Student: The target is an aldo/keto reductase sequence from the Terrabacteria group: MIATKVGFAYDPADGLREDASPARLRAQVEENLRRLGRDHLDVVNLRIVRRPGRDRVAESFGALAALREAGLIRHLGLSNVRLDHLDEAQAIAPVVCVQNTYALDNRGDQDALLRECGARQVAYVP

The starting minibinder is: SGSLYYDIDDLGDEGVEIDVIQFPKGSNKKLDEFARRLKEKLGDRVKYSVKYEPILGNPIYRFKMPLKYFKYFFKLAERIEKEN

Backbone model:
């Protein structure tokens, strides 16, 4: 199972930033298809660039769900997410996995997410 | 069954970085054989390290290589996953 991450860009001057508009997500998916020499991707994870007060993934995940329906992506996943992000995404399309860094300072939130992934049969990938 | 998860990280100036995660947790014999064959063919063009996720215990093999070896990487991975 081959996974790529989308929804962010790296700028040498500014570091990691959100880049998750529908047009940008399509462009990132198409770039990954070209680089891999494939006609579809196995798993695409929407990686959240977390900021205070940011609560919504629906537009971005909806764009990826449309690319899945078009046959460019087989499965959708999430990366660097909270449980409310998972709830919002699953209301739109199936989520196969969550890939988060399991950190001690966030252990309480990650323990709850890990339990919910297990209950919902969503793979928790470290 | 014990499938491998291939996480393709961001491309830097150094090429591609791929984390290969044993999921569900299990024997890493296929990963060791894959890494051995990859090094045999590519030599210093590929580098890798092995870590274990400190809480969940999953083995993580981190490979770094120039992008041009990317197709060969997955061809070998596919071959080894089909072997016994």
């Amino acid at each position: 199972m081959i996974a790529t991450k989308v929804g962010f860009a790296y700028d040498p001057a500014d570091g990691l930033r959100e880049d998750a508009s529908p047009a940008r997500l399509r462009a990132q998916v198409e770039e990954n298809l070209r680089r891999l020499g494939r006609d579809h991707l196995d798993v695409v994870n929407l990686r959240i660039v977390r900021r205070p007060g940011r609560d919504r993934v629906a537009e971005s995940f909806g764009a990826l769900a449309a690319l899945r329906e078009a046959g460019l992506i087989r499965h959708l996943g999430l990366s660097n997410v909270r449980l409310d992000h998972l709830d919002e995404a699953q209301a739109i399309a199936p989520v196969v996995c969550v890939q988060n860094t399991y950190a001690l300072d966030n252990r309480g939130d990650q323990d709850a997410l890990l339990r919910e992934c297990g209950a919902r049969q969503v793979a928790y990938v470290p | 069954s014990g499938s491998l998860y291939y996480d393709i990280d961001d491309l830097g100036d150094e090429g591609v970085e791929i984390d290969v995660i044993q999921f569900p947790k299990g024997s890493n014999k296929k990963l060791d054989e894959f890494a051995r064959r990859l090094k045999e063919k590519l030599g210093d063009r590929v580098k890798y390290s092995v870590k274990y996720e400190p809480i969940l215990g999953n083995p993580i093999y981190r490979f770094k290589m120039p992008l041009k070896y990317f197709k060969y990487f997955f061809k070998l991975a596919e071959r080894i996953e089909k072997e016994n």

Where do they meet?

Tutor: The binder's first strand pairs with the target's Met1 and Ala3, while other binder residues reach target helix residues Arg35 and Leu36 and the stretch around Tyr124 and Pro126. Every structure and binding effect here is computed, not measured. We compare each mutant with the reference, the best design so far.

Student: Is the binder's Leu11Thr a predicted upgrade or downgrade?

Tutor: A downgrade. Leu11 lies against target Arg35, and the mutant has no reliable placement. Short, polar threonine probably covers arginine's hydrocarbon stem less well.

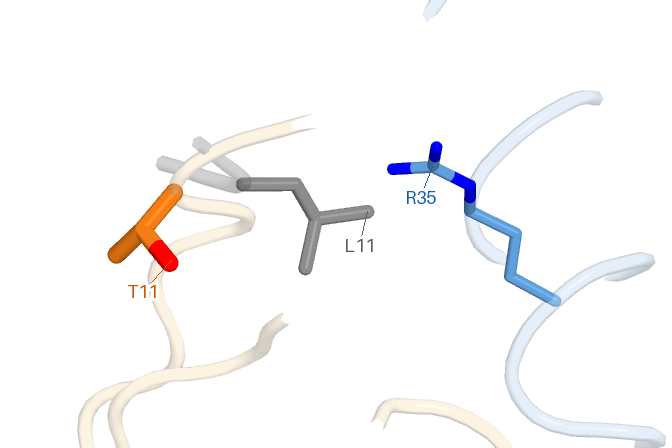
Leu11Thr overlaid on the reference pose near target Arg35, with the old side chain gray, the new one orange and target residues blue. Only one of the repeated predictions is pictured each time, with dashes for its possible hydrogen bonds; a bond that most other predictions lack is treated as absent in the text.

Student: In the model, does Tyr6Ile + Asn58Ile tighten or loosen the complex?

Tutor: It loosens it. The new side chains still touch target Ile2 and Pro126, respectively, but position 6 loses its backbone hydrogen bonds to target Met1 and Ala3, and binder Tyr5 loses its bond to target Asn45. Disturbed strand pairing may be the cost, though neither replacement is isolated.

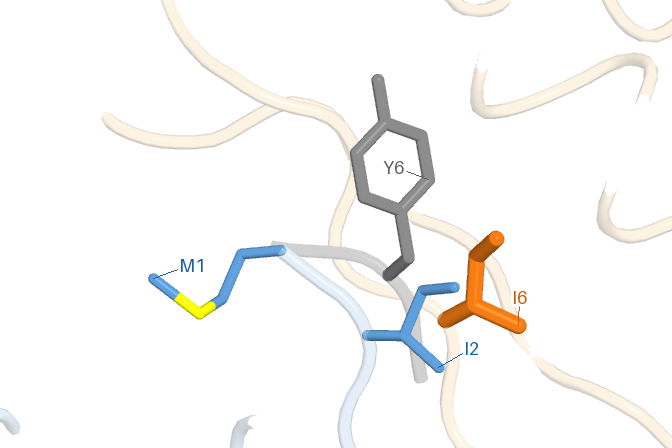
Tyr6Ile beside target Met1 and Ile2.

Student: Would Tyr6Leu be expected to bind less well than the reference?

Tutor: No, about as well. Leucine keeps the backbone bonds and the contact with target Ile2, so the aromatic ring seems dispensable. The reference stays.

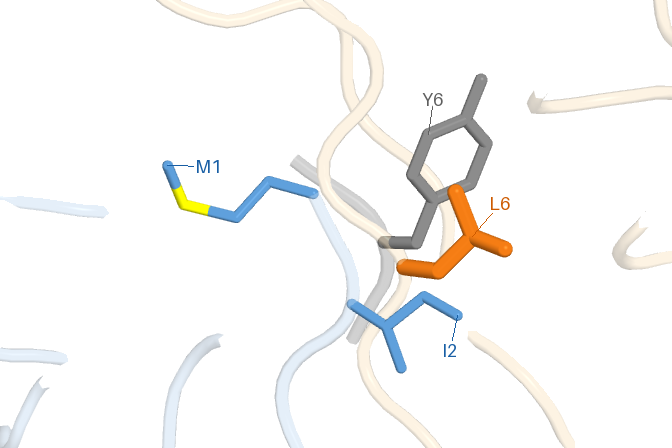
Tyr6Leu beside target Met1 and Ile2.

Student: Is Glu53Asp an upgrade or a downgrade in predicted binding?

Tutor: Neither; a sideways move, which is not kept. In the binder's third strand, either acid rests against target Pro126, so the extra length appears unnecessary.

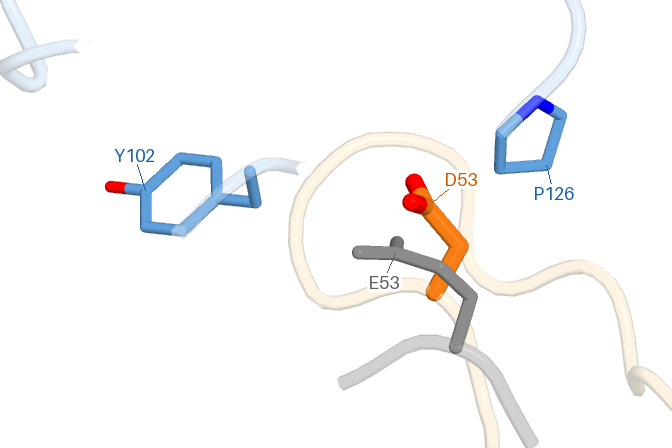
Glu53Asp near target Tyr102 and Pro126.

Student: Does Tyr5Ile + Glu53Met + Leu56Ile tighten or loosen the modelled complex?

Tutor: It loosens it greatly, leaving no dependable pose. Binder Tyr5 touches target Met1, Ala3 and Val125 and hydrogen-bonds to Asn45 and Gln99. Isoleucine's side chain cannot make those bonds, a plausible cause, but the other replacements also alter residues touching target Pro126.

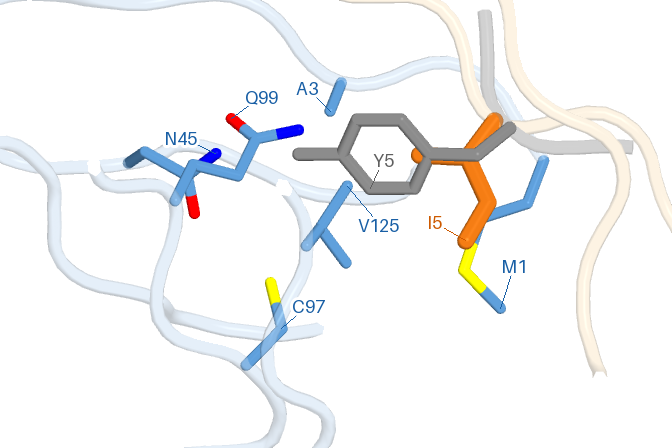
Tyr5Ile among target Met1, Ala3, Asn45, Cys97, Gln99 and Val125.

Student: Would Leu56Ala be predicted to bind less well?

Tutor: Yes, less well, and its placement becomes uncertain. This binder loop leucine nestles against target Tyr124 and Pro126. Alanine's methyl group is probably too small to cover those rings.

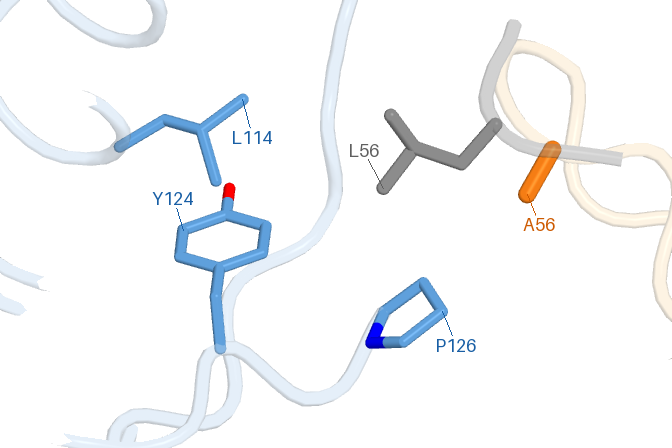
Leu56Ala near target Leu114, Tyr124 and Pro126.

Student: Is Asp7Glu + Leu11Val + Ile21Met a computed upgrade or downgrade?

Tutor: A downgrade, with no trustworthy pose. In the reference, Asp7 forms a salt bridge with target Lys5 and a hydrogen bond with Gln99, Leu11 meets target Arg35, and Ile21 grazes the target around Pro126. A longer acid or a shorter residue 11 might fit poorly, but the effects are inseparable.

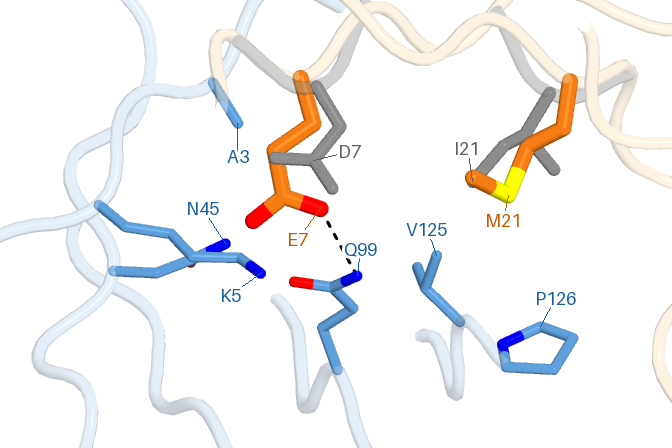
Asp7Glu and Ile21Met with target Ala3, Lys5, Asn45, Gln99, Val125 and Pro126.

Student: Does Tyr6Ile + Leu11Phe tighten or loosen the complex in the model?

Tutor: Neither, and the reference stands. Phe11 keeps the contact with target Arg35, suggesting that a large hydrophobic group suffices there. Ile6 retains its backbone bonds this time, so isoleucine does not inevitably break the pairing.

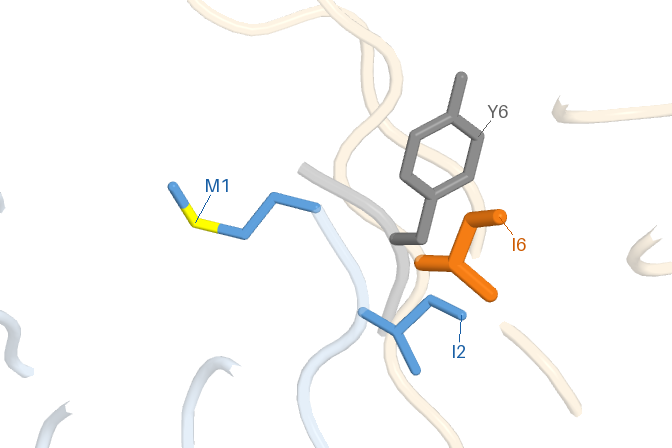
Tyr6Ile next to target Met1 and Ile2.

Student: Would Leu4Phe be expected to bind less well?

Tutor: Yes, less well, with no settled position on the target. Binder Leu4 bonds to target Met1 through its backbone, which phenylalanine could also do, so the contacts don't explain this.

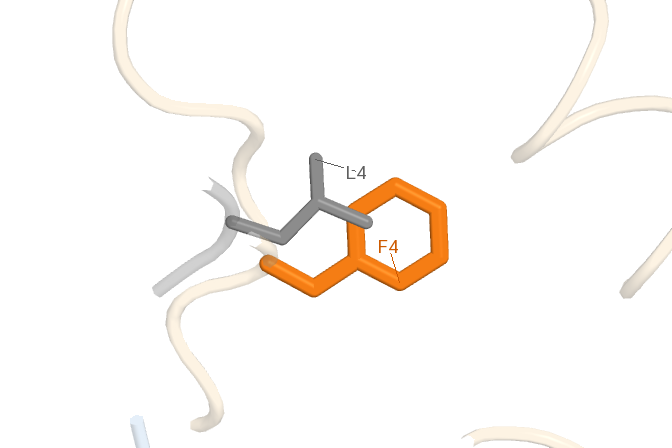
Leu4Phe, with no target residue close enough to draw.

Student: Is Glu53Ala + Leu67Gln + Phe74His a predicted upgrade or downgrade?

Tutor: A downgrade, and the docking is unreliable. Glu53 touches target Pro126. In the binder's second helix, Leu67 brushes target Arg35 and Phe74 leans on target Ile2. Making that helix face more polar may hurt, though no single replacement can be blamed.

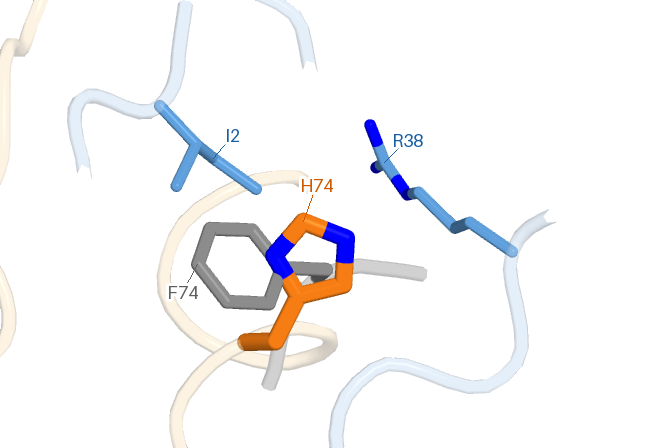
Phe74His near target Ile2 and Arg38.

Student: Does Tyr6Leu + Met65Leu + Phe74Val tighten or loosen the modelled complex?

Tutor: It tightens it greatly, and this becomes the reference. Leu6 and Val74 still touch target Ile2, while position 65, in the fourth strand, has no lasting target contact before or after. Binder Gly12 gains a backbone hydrogen bond to target Arg35, Phe23 reaches target Val125 and Pro54 meets target Tyr102, although Leu56 leaves target Pro126.

Smaller side chains around target Ile2 may let the binder seat better. Tyr6Leu alone was neutral, so the gain apparently needs at least one of the other replacements.

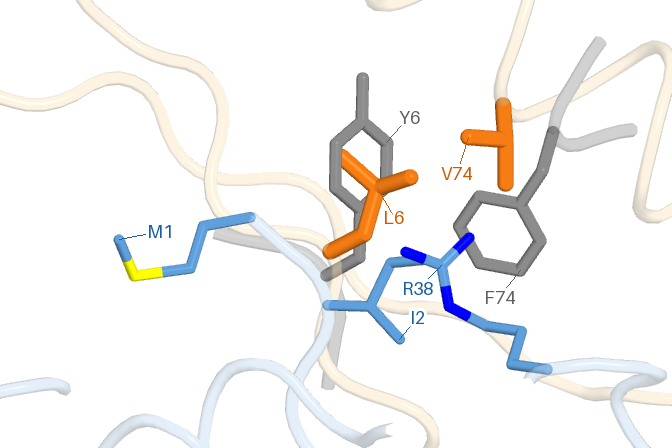
Tyr6Leu and Phe74Val with target Met1, Ile2 and Arg38.

Student: Would Ile8Val be predicted to bind less well than this reference?

Tutor: No, better, so it is carried forward. Position 8 keeps its backbone bond to target Ala3 and trades target Ile2 and Thr4 for Leu36. Binder Asp10 gains a salt bridge with target Arg35, while Asp9 loses its bridge to target Lys5 and Leu11 leaves target Arg35 and Leu36. Removing a carbon perhaps lets the strand settle differently against the target helix.

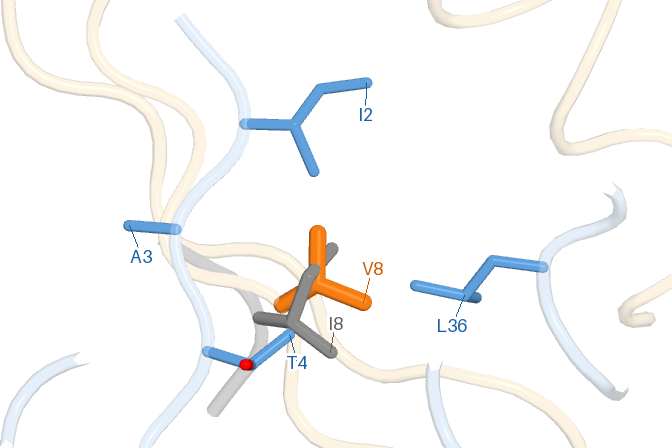
Ile8Val among target Ile2, Ala3, Thr4 and Leu36.

Student: Is Leu6Glu an upgrade or a downgrade in the predictions?

Tutor: A large downgrade, with no credible pose. Leu6 pairs with the target strand and lies against target Ile2. A charge beside that hydrophobic side chain would probably lose water without finding a partner.

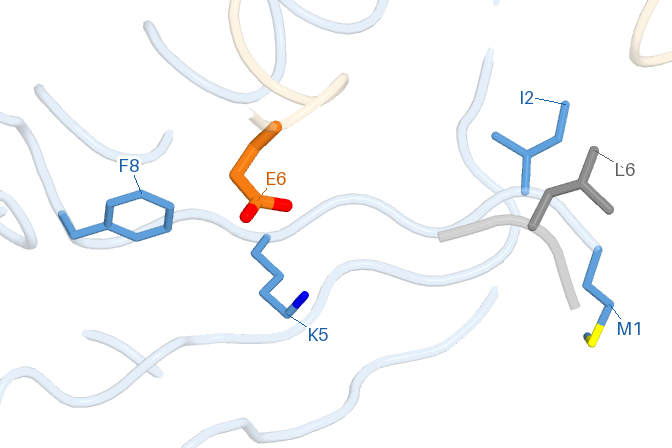
Leu6Glu overlaid on the reference pose, with target Met1, Ile2, Lys5 and Phe8.

Student: In the model, does Lys64Phe tighten or loosen the complex?

Tutor: Neither, so it is set aside. This fourth-strand position makes no consistent contact with the target as either residue.

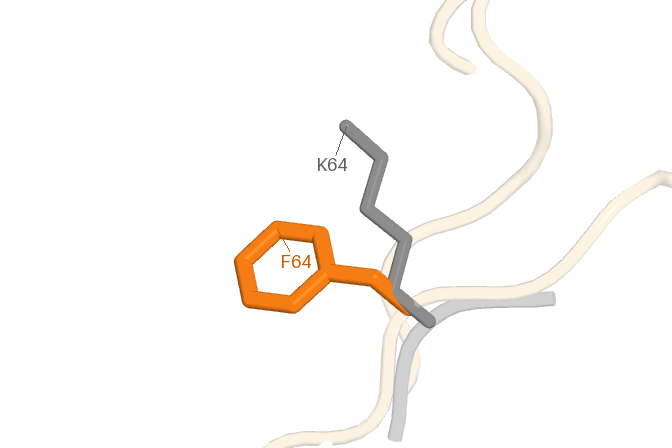
Lys64Phe, with no target residue within drawing range.

Student: Would Ile21Leu be expected to bind less well?

Tutor: No, about as well, and Ile21 stays. From the binder's second strand, both isomers touch target Pro126, which seems indifferent to their branching.

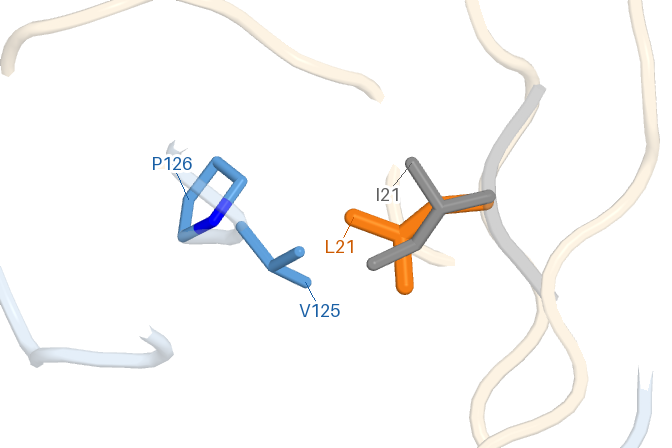
Ile21Leu beside target Val125 and Pro126.

Student: Is Val16Leu + Glu53Asp a computed upgrade or downgrade?

Tutor: An upgrade, and both enter the reference. In the second strand, Val16 hardly reaches target Leu36, whereas the longer leucine sits against it. Asp53 keeps the contact with target Pro126, and binder Leu56 gains target Leu114. Glu53Asp was neutral earlier, so Val16Leu is the likelier cause, though it is not tested alone.

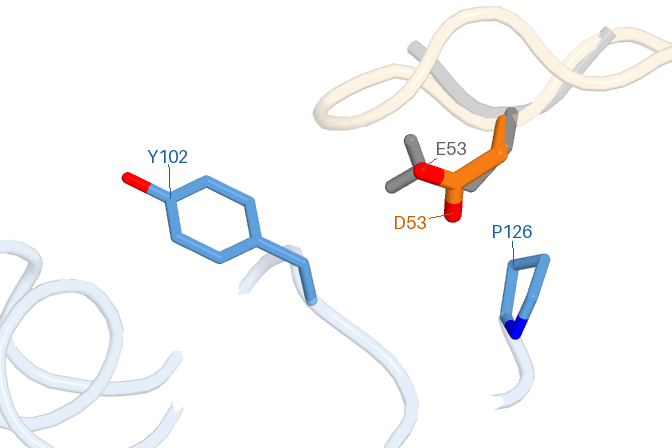
Glu53Asp with target Tyr102 and Pro126.

Student: Does Ile55Asp + Phe70Tyr tighten or loosen the modelled complex?

Tutor: It loosens it greatly. Loop residue Ile55 rests on target Tyr102, but aspartate only skims it and target Leu104 and Arg107. Helix residue 70 keeps target Leu36 but loses Ile2. Some contacts appear along the binder's first strand, yet Tyr5 loses its bond to target Asn45, and Phe23 and Asp53 leave target Val125 and Pro126. Both replacements add polarity at hydrophobic contacts, so either could be responsible.

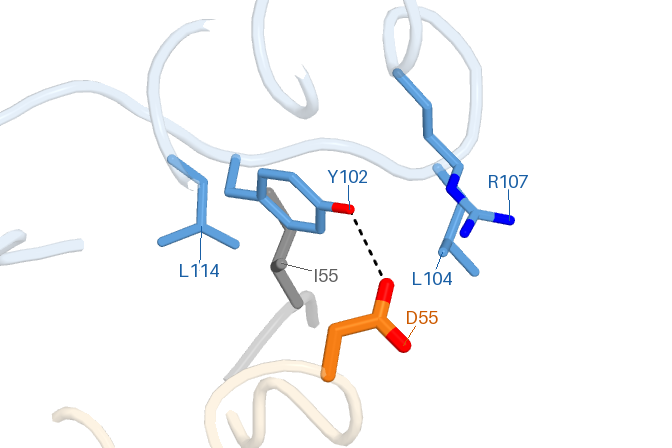
Ile55Asp near target Tyr102, Leu104, Arg107 and Leu114.

Student: Would Leu6Met be predicted to bind less well?

Tutor: No, about as well, so Leu6 stays. Methionine preserves the backbone bonds and adds a contact with target Met1, without evident benefit.

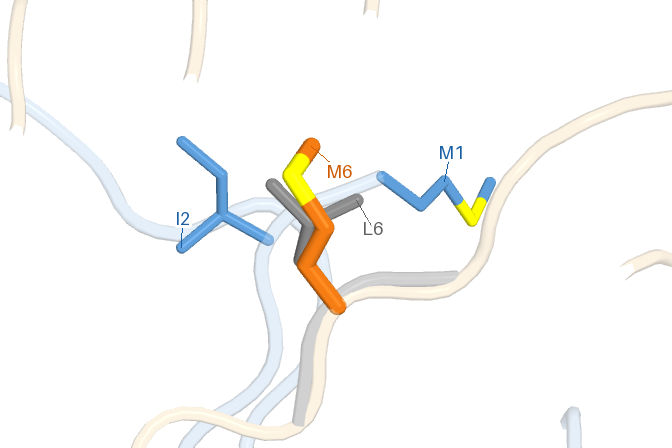
Leu6Met beside target Met1 and Ile2.

Student: Which design is best overall?

Tutor: The one carrying Tyr6Leu + Ile8Val + Val16Leu + Glu53Asp + Met65Leu + Phe74Val. It is predicted to bind far better than the start, with a confidently modelled interface.

Its sequence is: SGSLYLDVDDLGDEGLEIDVIQFPKGSNKKLDEFARRLKEKLGDRVKYSVKYDPILGNPIYRFKLPLKYFKYFVKLAERIEKEN

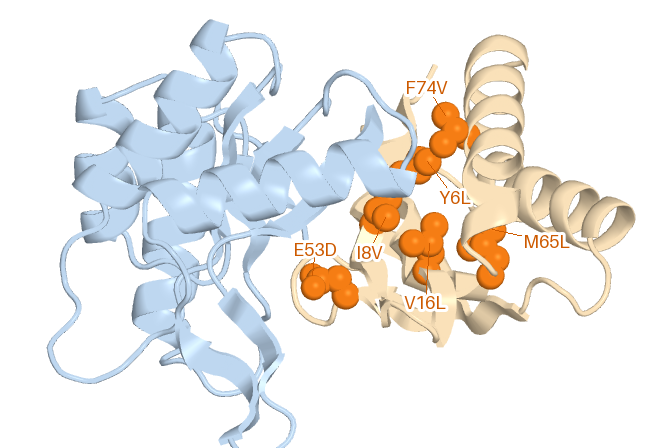
The final complex, with the target pale blue, the binder pale orange and side chains differing from the start as orange spheres.

Student: What does this target want from a binder?

Tutor: The predictions favor a strand whose backbone, at binder positions 4, 6 and 8, pairs with target Met1 and Ala3. They favor leucine over phenylalanine at 4, an uncharged, largely hydrophobic residue at 6, and valine over isoleucine at 8. The best design also keeps polar anchors: Tyr5 to target Asn45, Asp7 to target Lys5 and Gln99, and Asp10 and the Gly12 backbone to target Arg35.

Around that strand, they favor hydrophobic cover. Binder Leu16, Phe70 and Val74 cover the target's Leu36 and Ile2 patch. Binder Ile21 and Phe23 meet target Pro126, while loop residues Ile55 and Leu56 meet target Tyr102, Leu114 and Tyr124.

They disfavor an acid at 6, alanine at 56 and, at least in the starting design, threonine at 11. Replacing Tyr5 or adding polarity at 55, 67, 70 or 74 also looks risky, though that evidence comes only from combined replacements.